The starting design was a nanobody against a DUF5615 domain-containing protein from Caloramator. Structures and effects on binding throughout were inferred by computation, not observed in experiments.

Target sequence: MIISIDDSLVDLYNQLKNLGYDVHKISENITSDAYIYSEKTTPLYKLNSMIEAKEGGSLMINCDNMDLKDIIYSIHHKTYTPLF

Starting nanobody: QVQLQESGGGLVQAGGSLRLSCAASRSDFSIYYANWYRQPPGMQRELVATIDPDDGTTYADSVKGRFTISRDRARNTVYLQMNSLKPEDTGVYYCNAYLRYGYSRNLWLYWGQGTQVTVSS

A model of the two together, with the target as the first chain:
């Protein structure tokens, strides 16, 4: 599973990387299975020009008001997209 | 499994018009934010138009004034009206949309299968 994170979310990037996830910065232009962003830093309309979905679709995780546990749960269980 | 299905492509003479449609295959998914891309023969895919959740639109410079993106929320469908078509508009047109399932806070960004547009001189 390839994850890209908004460049401004440095702490989350480091936390996920230290846990062994395959994480990249959105600016690296790596087509990813999941994208993590914050509306407070880089709203969706800006991200739209910076990201590309995988052929089977990509999960968009808005991490606002989420702790690390919530983000990890979303990555593994896709609780907000139950049809996959 | 949800899918985006494009339609409305075809062969048209230069100066003609086409209207492309993109619909989500399941009613429990809604189109939140949508894009049209195109891929000319032998070239990279390029962004053509966007429509945001508040119906705000943006366009590539090459299509401004000729193309219009719109949506019909009742039909869960996004459209691209293409007028004054030129041979350089030839390519495969892809719908790309952020889909929301029910009241989910997360979105899925999904590609359609593509529809061919060919503009002859």
């Amino acid at each position: 599973m390839i994850i890209s994170i908004d460049d401004s979310l440095v702490d989350l990037y480091n936390q996920l990387k230290n846990l062994g996830y395959d994480v990249h910065k959105i600016s690296e232009n790596i087509t990813s299975d999941a994208y993590i962003y914050s509306e407070k830093t880089t709203p969706l309309y800006k991200l739209n020009s910076m990201i590309e979905a995988k052929e089977g679709g990509s999960l968009m995780i808005n991490c606002d008001n989420m702790d690390l546990k919530d983000i990890i749960y979303s990555i593994h269980h896709k609780t907000y997209t139950p049809l996959f | 499994q949800v899918q985006l299905q494009e339609s409305g492509g075809g062969l048209v003479q230069a100066g003609g018009s086409l209207r492309l449609s993109c619909a989500a295959s399941r009613s429990d998914f809604s189109i939140y934010y949508a894009n049209w891309y195109r891929q000319p023969p032998g070239m990279q895919r390029e962004l053509v138009a966007t429509i945001d959740p508040d119906d705000g639109t943006t366009y590539a410079d090459s299509v401004k004034g000729r193309f219009t993106i719109s949506r019909d929320r009742a039909r869960n469908t996004v459209y691209l009206q293409m007028n004054s078509l030129k041979p350089e508009d030839t390519g495969v047109y892809y719908c790309n949309a952020y889909l929301r399932y029910g009241y989910s806070r997360n979105l899925w960004l999904y590609w359609g299968q593509g529809t061919q547009v060919t503009v002859s001189s």

Residues are numbered sequentially along each chain, with no antibody numbering scheme. The nanobody's CDR3 lay along the target's S58–N62 strand, with binder L107 and L109 forming backbone hydrogen bonds to target M60 and S58. Binder Y32, Y33, N35 and Y98 faced the target helix bearing L44, Y45 and N48, while framework residues R45 and W111 met the loop around target E52. Each step mutated the incumbent, the best design up to that point, and was compared with it.

## Step 1: Y103G

Y103G removed a CDR3 ring that had no stable contact with the target. Predicted binding was essentially unchanged, and the incumbent stayed. Glycine made no contact either, suggesting that this side chain contributed little.

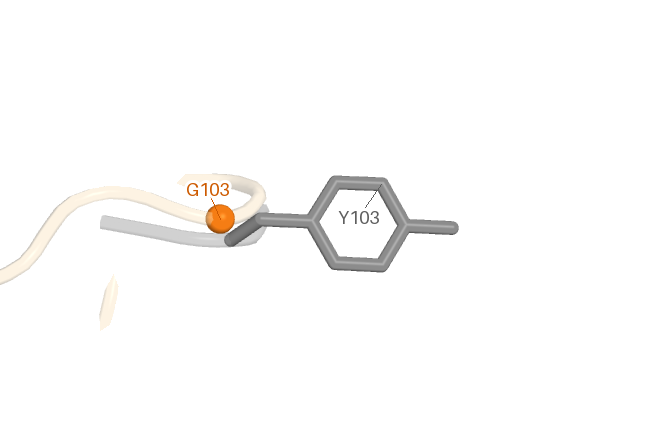
Y103G, with no target residue near enough to draw; close-ups show old side chains in gray, new ones in orange and target residues in blue. Only one of the repeated predictions is pictured each time, with dashes for its possible hydrogen bonds; the text goes by what most predictions agree on, which may be fewer bonds.

## Step 2: N106Q

N106Q lengthened a CDR3 amide that rested against target I61 and Y80. The mutation was expected neither to help nor to hurt, and was not kept. Glutamine retained I61, left Y80 and hydrogen-bonded to the backbone of target N62, apparently an even trade.

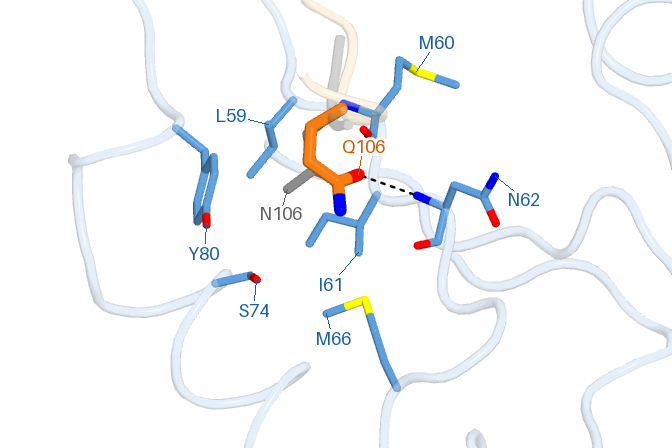
N106Q among target L59, I61, N62 and Y80.

## Step 3: S104N/N106A

S104N/N106A changed two CDR3 residues that both touched target Y80, with N106 also reaching I61. Predicted binding stayed about level, so the incumbent remained. N104 hydrogen-bonded to target T79, and A106 kept only Y80. The amide at 106 seemed dispensable, although the new bond could have masked a loss.

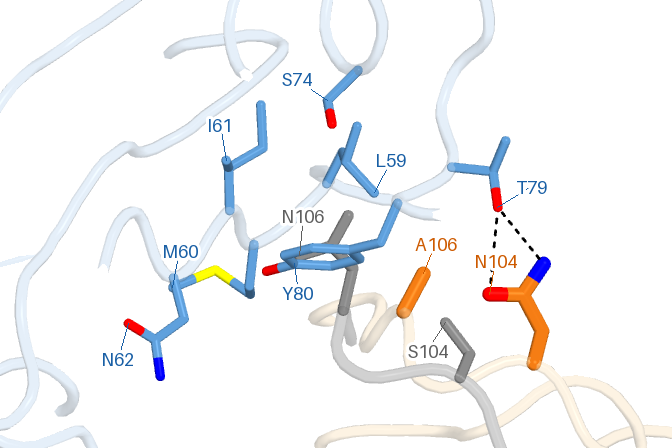
S104N/N106A near target I61, T79 and Y80.

## Step 4: R105L/W108Y

R105L/W108Y replaced two well-connected CDR3 residues. R105 had hydrogen-bonded to the backbone of target N62 and D64 and touched M66. W108 had lain against G57, S58, L59, K78 and T81, with a hydrogen bond to T81.

The pair made little difference to predicted binding and was set aside. L105 lost touch with the target, and Y108 met only L59 and Y80. The contacts did not explain why these losses cost so little.

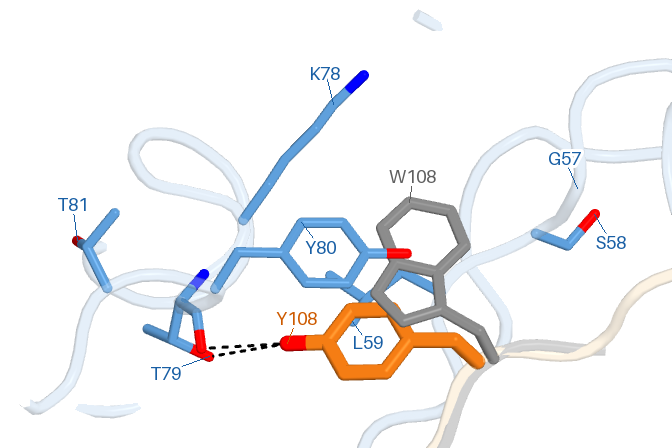
W108Y beside target L59, K78, Y80 and T81.

## Step 5: Y98F/L109R

Y98F/L109R altered two CDR3 residues that shared target I51 and M60. Y98 also touched L44 and N48, hydrogen-bonding to the latter, while L109 also touched A53.

Predicted binding was weaker, and both mutations were dropped. F98 lost the hydrogen bond and the I51 contact. R109 kept the backbone pairing with S58 and added hydrogen bonds to N48 and I51, but placed a charge on a largely nonpolar patch. Either change could have been responsible.

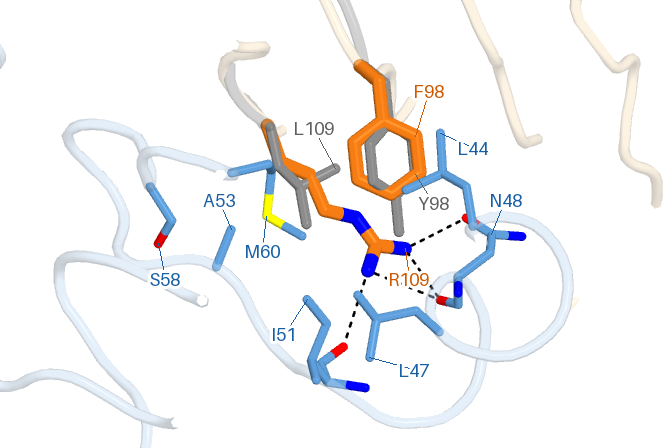
Y98F/L109R with target L44, N48, I51, A53 and M60.

## Step 6: F29G/L109N

F29G/L109N removed a CDR1 ring with no steady partner on the target and put an amide where leucine had covered I51, A53 and M60. This pair was expected to hurt and was discarded. N109 kept A53, M60 and the backbone bond but no longer reached I51. Poorer hydrophobic packing was a plausible cause, though glycine at 29 might also have loosened CDR1.

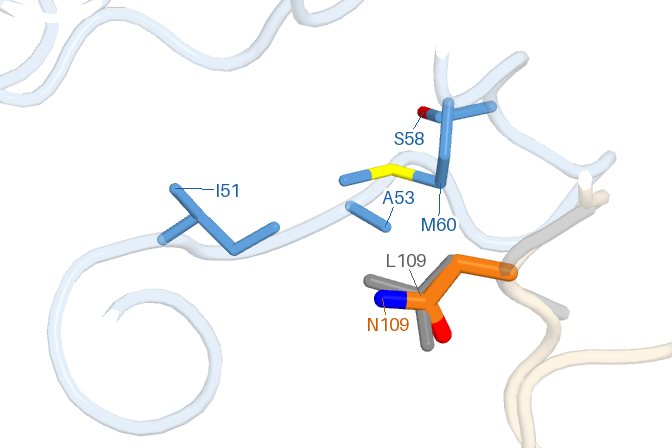
L109N against target I51, A53, S58 and M60.

## Step 7: L109G

L109G, made alone, deleted the side chain that sat against target I51, A53 and M60. It was predicted to weaken binding, and leucine stayed. The backbone bond to S58 survived, but the side-chain contacts vanished and the nanobody shifted on the target. With no second mutation involved, this suggested that strand pairing was not enough and that leucine's nonpolar bulk helped seat the loop.

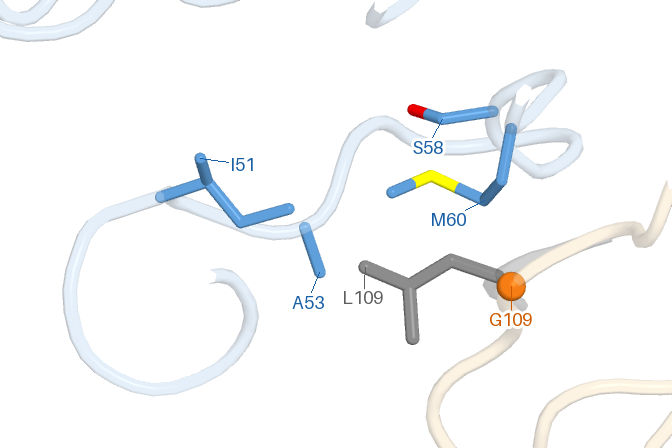
L109G facing target I51, A53, S58 and M60.

## Step 8: D28E/Y98S

D28E/Y98S lengthened a CDR1 acid that made no lasting target contact and removed the ring spanning target L44, N48, I51 and M60. Predicted binding came out weaker, so the incumbent held. S98 still hydrogen-bonded to N48 but lost the ring's packing, while E28 remained out of contact. The missing ring was the likelier cause, though it was not tested alone.

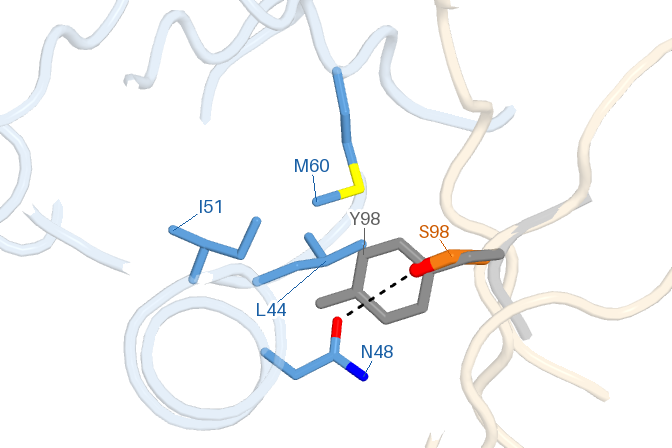
Y98S with target L44, N48, I51 and M60.

## Step 9: Y32R

Y32R exchanged a CDR1 tyrosine leaning on target L44 for arginine. The change was expected to hurt and was not adopted. R32 found no stable partner, and neighboring binder Y33 lost its contact with target N48. A long, charged side chain may have been unwelcome beside this hydrophobic part of the helix.

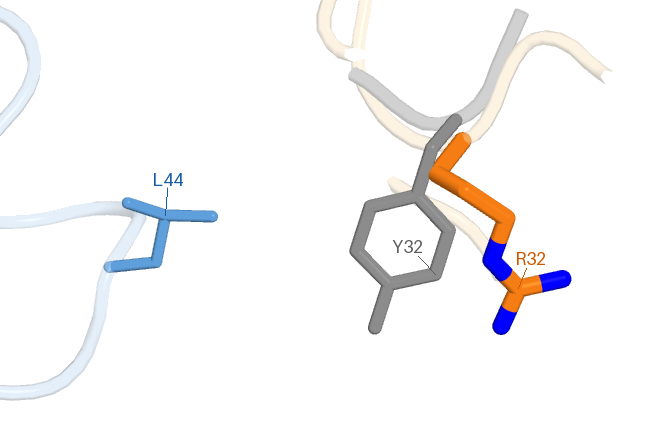
Y32R next to target L44.

## Step 10: N106L

N106L replaced the amide touching target I61 and Y80 with a nonpolar side chain of similar size. Predicted binding was stronger, and this design became the incumbent. L106 gave up Y80 and settled against L59 and I61, which project from the same face of the target strand. Leucine probably covered that hydrophobic pair better than polar asparagine and glutamine or the small alanine could.

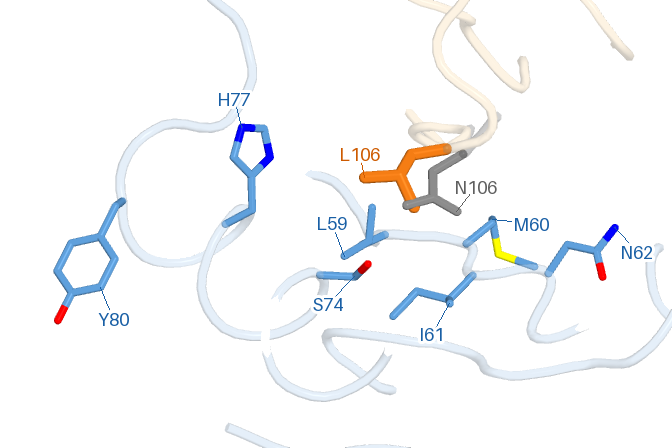
N106L among target L59, I61, S74 and Y80.

## Step 11: P53D/Y110L

P53D/Y110L changed a CDR2 proline outside the interface and a CDR3 tyrosine that, in the incumbent, lay over target G56, G57 and L83. Together they were predicted to strengthen binding, and both were carried forward. D53 made no contact, L110 only grazed the two glycines, and binder W108 gained a contact with target S58. These contacts offered no clear explanation, and neither mutation could be credited alone.

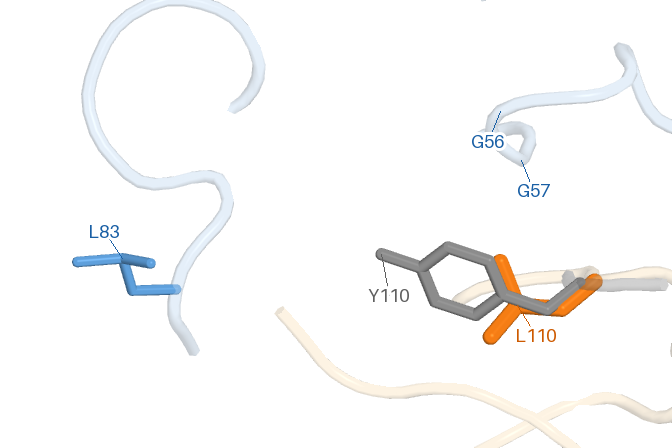
Y110L near target G56, G57 and L83.

## Step 12: R26S/L107F

R26S/L107F shortened a CDR1 arginine that just brushed target F84 and enlarged the CDR3 leucine that met M60 through both backbone and side chain. Predicted binding was much weaker, and the pair was rejected. S26 made no contact, F107 kept both interactions with M60, and binder Y98 lost target I51. The ring may have crowded the space near M60, but such modest contact changes did not account for so large a drop.

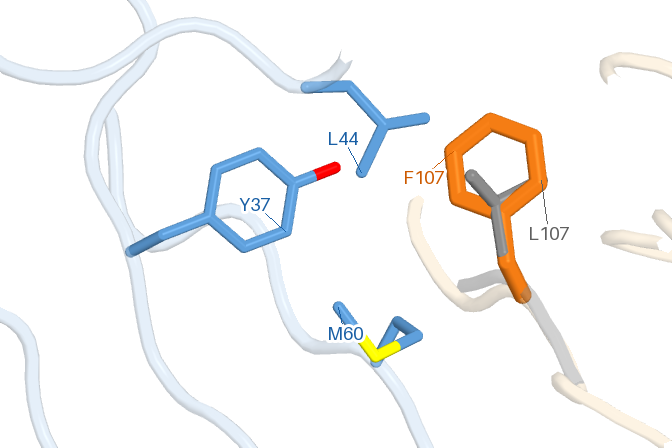
L107F with target Y37, L44 and M60.

## Step 13: Y32V/Y33F

Y32V/Y33F changed adjacent CDR1 tyrosines, the first touching target L44 and the second L44, Y45 and N48. The pair was expected to help and became part of the incumbent. V32 made no lasting contact, while F33 kept the same helix partners. Removing the hydroxyl at 33 may have suited this fairly nonpolar surface, though the two effects were not separated. Since valine also gave up L44, that loss alone probably did not explain the Y32R result.

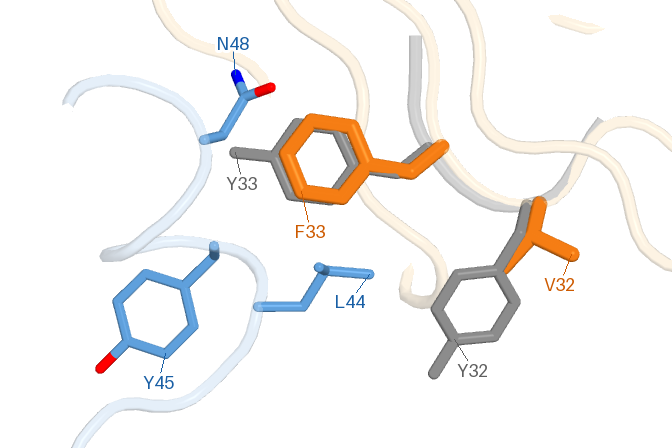
Y32V/Y33F along target L44, Y45 and N48.

## Step 14: Y98D/L106N

Y98D/L106N put an acid in place of the ring touching target L44, N48 and M60, and restored asparagine where leucine now met L59, I61 and S74. This combination was predicted to weaken binding greatly and was not retained. D98 kept L44 and the hydrogen bond to N48 but lost M60. N106 hydrogen-bonded to S74 but lost L59. Both sites traded hydrophobic packing for polar groups that are costly to bury, so both probably contributed.

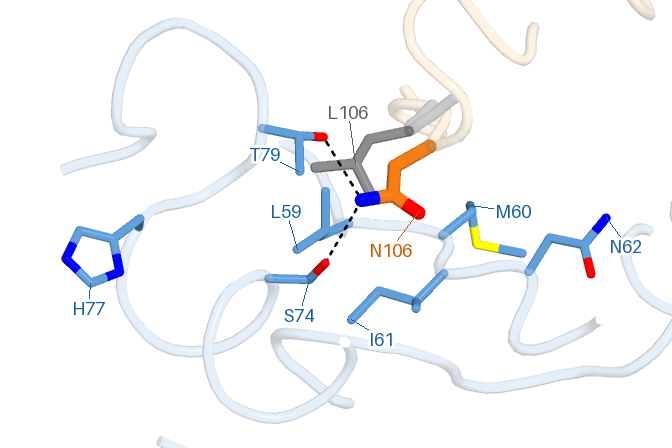
L106N among target L59, I61 and S74.

## Step 15: R105N/W108R

R105N/W108R replaced the arginine engaging target N62, D64 and M66 and the tryptophan now resting on L59, K78, T81 and L83. Predicted binding hardly moved, leaving the incumbent in place. N105 preserved arginine's partners and added a backbone-to-backbone bond with N62, whereas R108 merely skimmed S58. A gain may have offset a loss, but together with step 4 this suggested that both positions were tolerant.

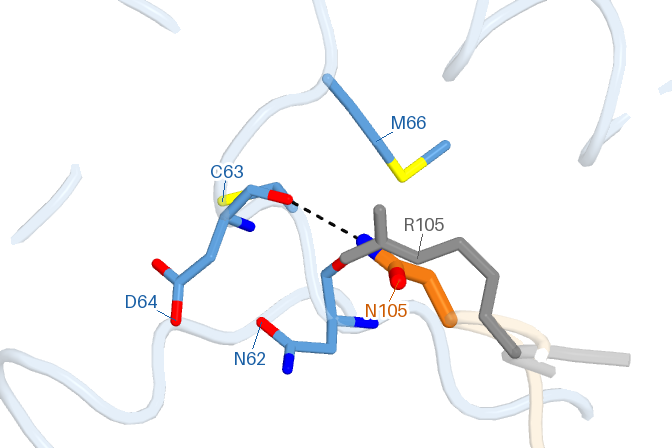
R105N beside target N62, D64 and M66.

## Step 16: F33Y/Y98F

F33Y/Y98F added a hydroxyl to the ring facing target L44, Y45 and N48, and removed one from the ring that touched L44 and M60 and hydrogen-bonded to N48. Predicted binding was far weaker, so neither mutation was kept. Y33 lost L44, and F98 gained I51 but forfeited the hydrogen bond. The target seemed to prefer a hydroxyl at binder position 98 and none at 33, although each change's share was unresolved.

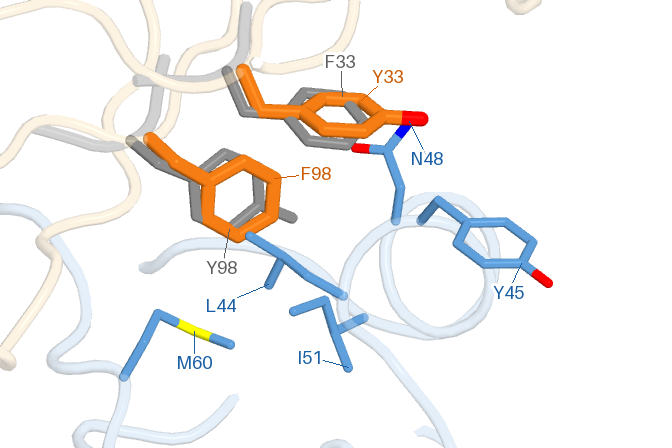
F33Y/Y98F with target L44, Y45, N48, I51 and M60.

## Step 17: F29I/F33Y

F29I/F33Y changed a CDR1 residue with no stable target contact and returned tyrosine to the site facing L44, Y45 and N48. The mutations were expected to hurt, and the incumbent stood. I29 stayed out of contact and Y33 kept the same partners, while binder W108 lost target L83. The contacts explained little, but the result agreed with steps 13 and 16 in pointing toward phenylalanine at 33.

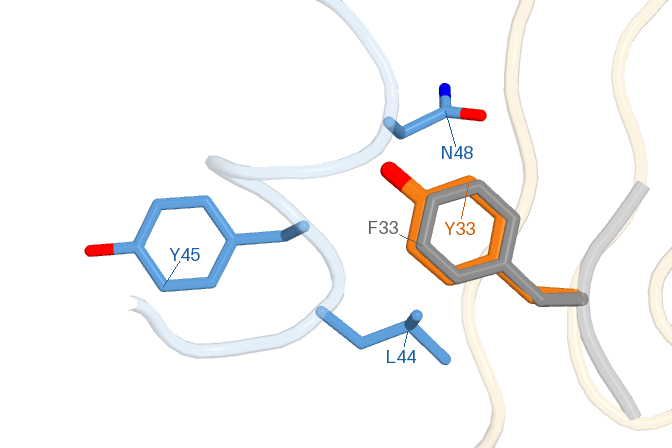
F33Y against target L44, Y45 and N48.

## The final design and what the target favored

The best design came from step 13 and carried Y32V/Y33F/P53D/N106L/Y110L. Its predicted binding was much stronger than that of the start, and its interface was modelled with confidence.

Final nanobody: QVQLQESGGGLVQAGGSLRLSCAASRSDFSIVFANWYRQPPGMQRELVATIDDDDGTTYADSVKGRFTISRDRARNTVYLQMNSLKPEDTGVYYCNAYLRYGYSRLLWLLWGQGTQVTVSS

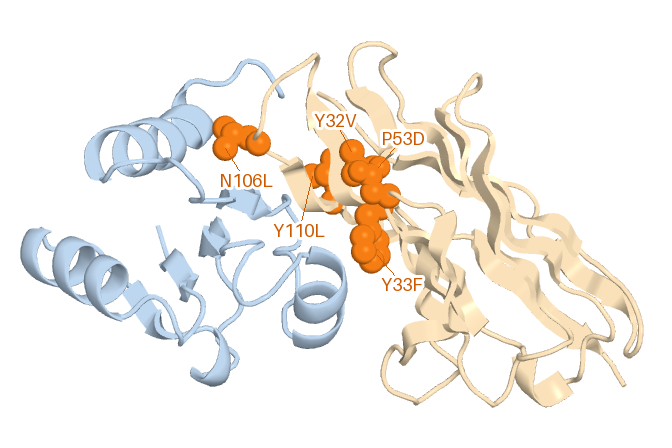
The whole final complex, with the target in pale blue, the nanobody in pale orange and side chains that differ from the start as orange spheres.

The predictions favored a CDR3 paired with the target's S58–N62 strand through the backbones of binder residues 107 and 109, with aliphatic side chains covering the nonpolar surface alongside. Single mutations gave the clearest evidence, supporting leucine at 106 against target L59 and I61, and leucine at 109 against I51, A53 and M60. Leucine also looked the safer choice at 107.

At the target's L44–N48 helix, the predictions favored phenylalanine at binder position 33 and tyrosine at 98, where it supplied both a ring for L44 and M60 and a hydroxyl for N48. Those preferences rested on paired mutations. Binder positions 103, 105 and 108 appeared more forgiving, even though the last two made extensive contacts.

The predictions argued against glycine or polar residues at 109, loss of the ring or hydroxyl at 98, arginine at 32 and, less certainly, phenylalanine at 107. New hydrogen bonds did not appear to make up for lost hydrophobic packing at 106 or 109.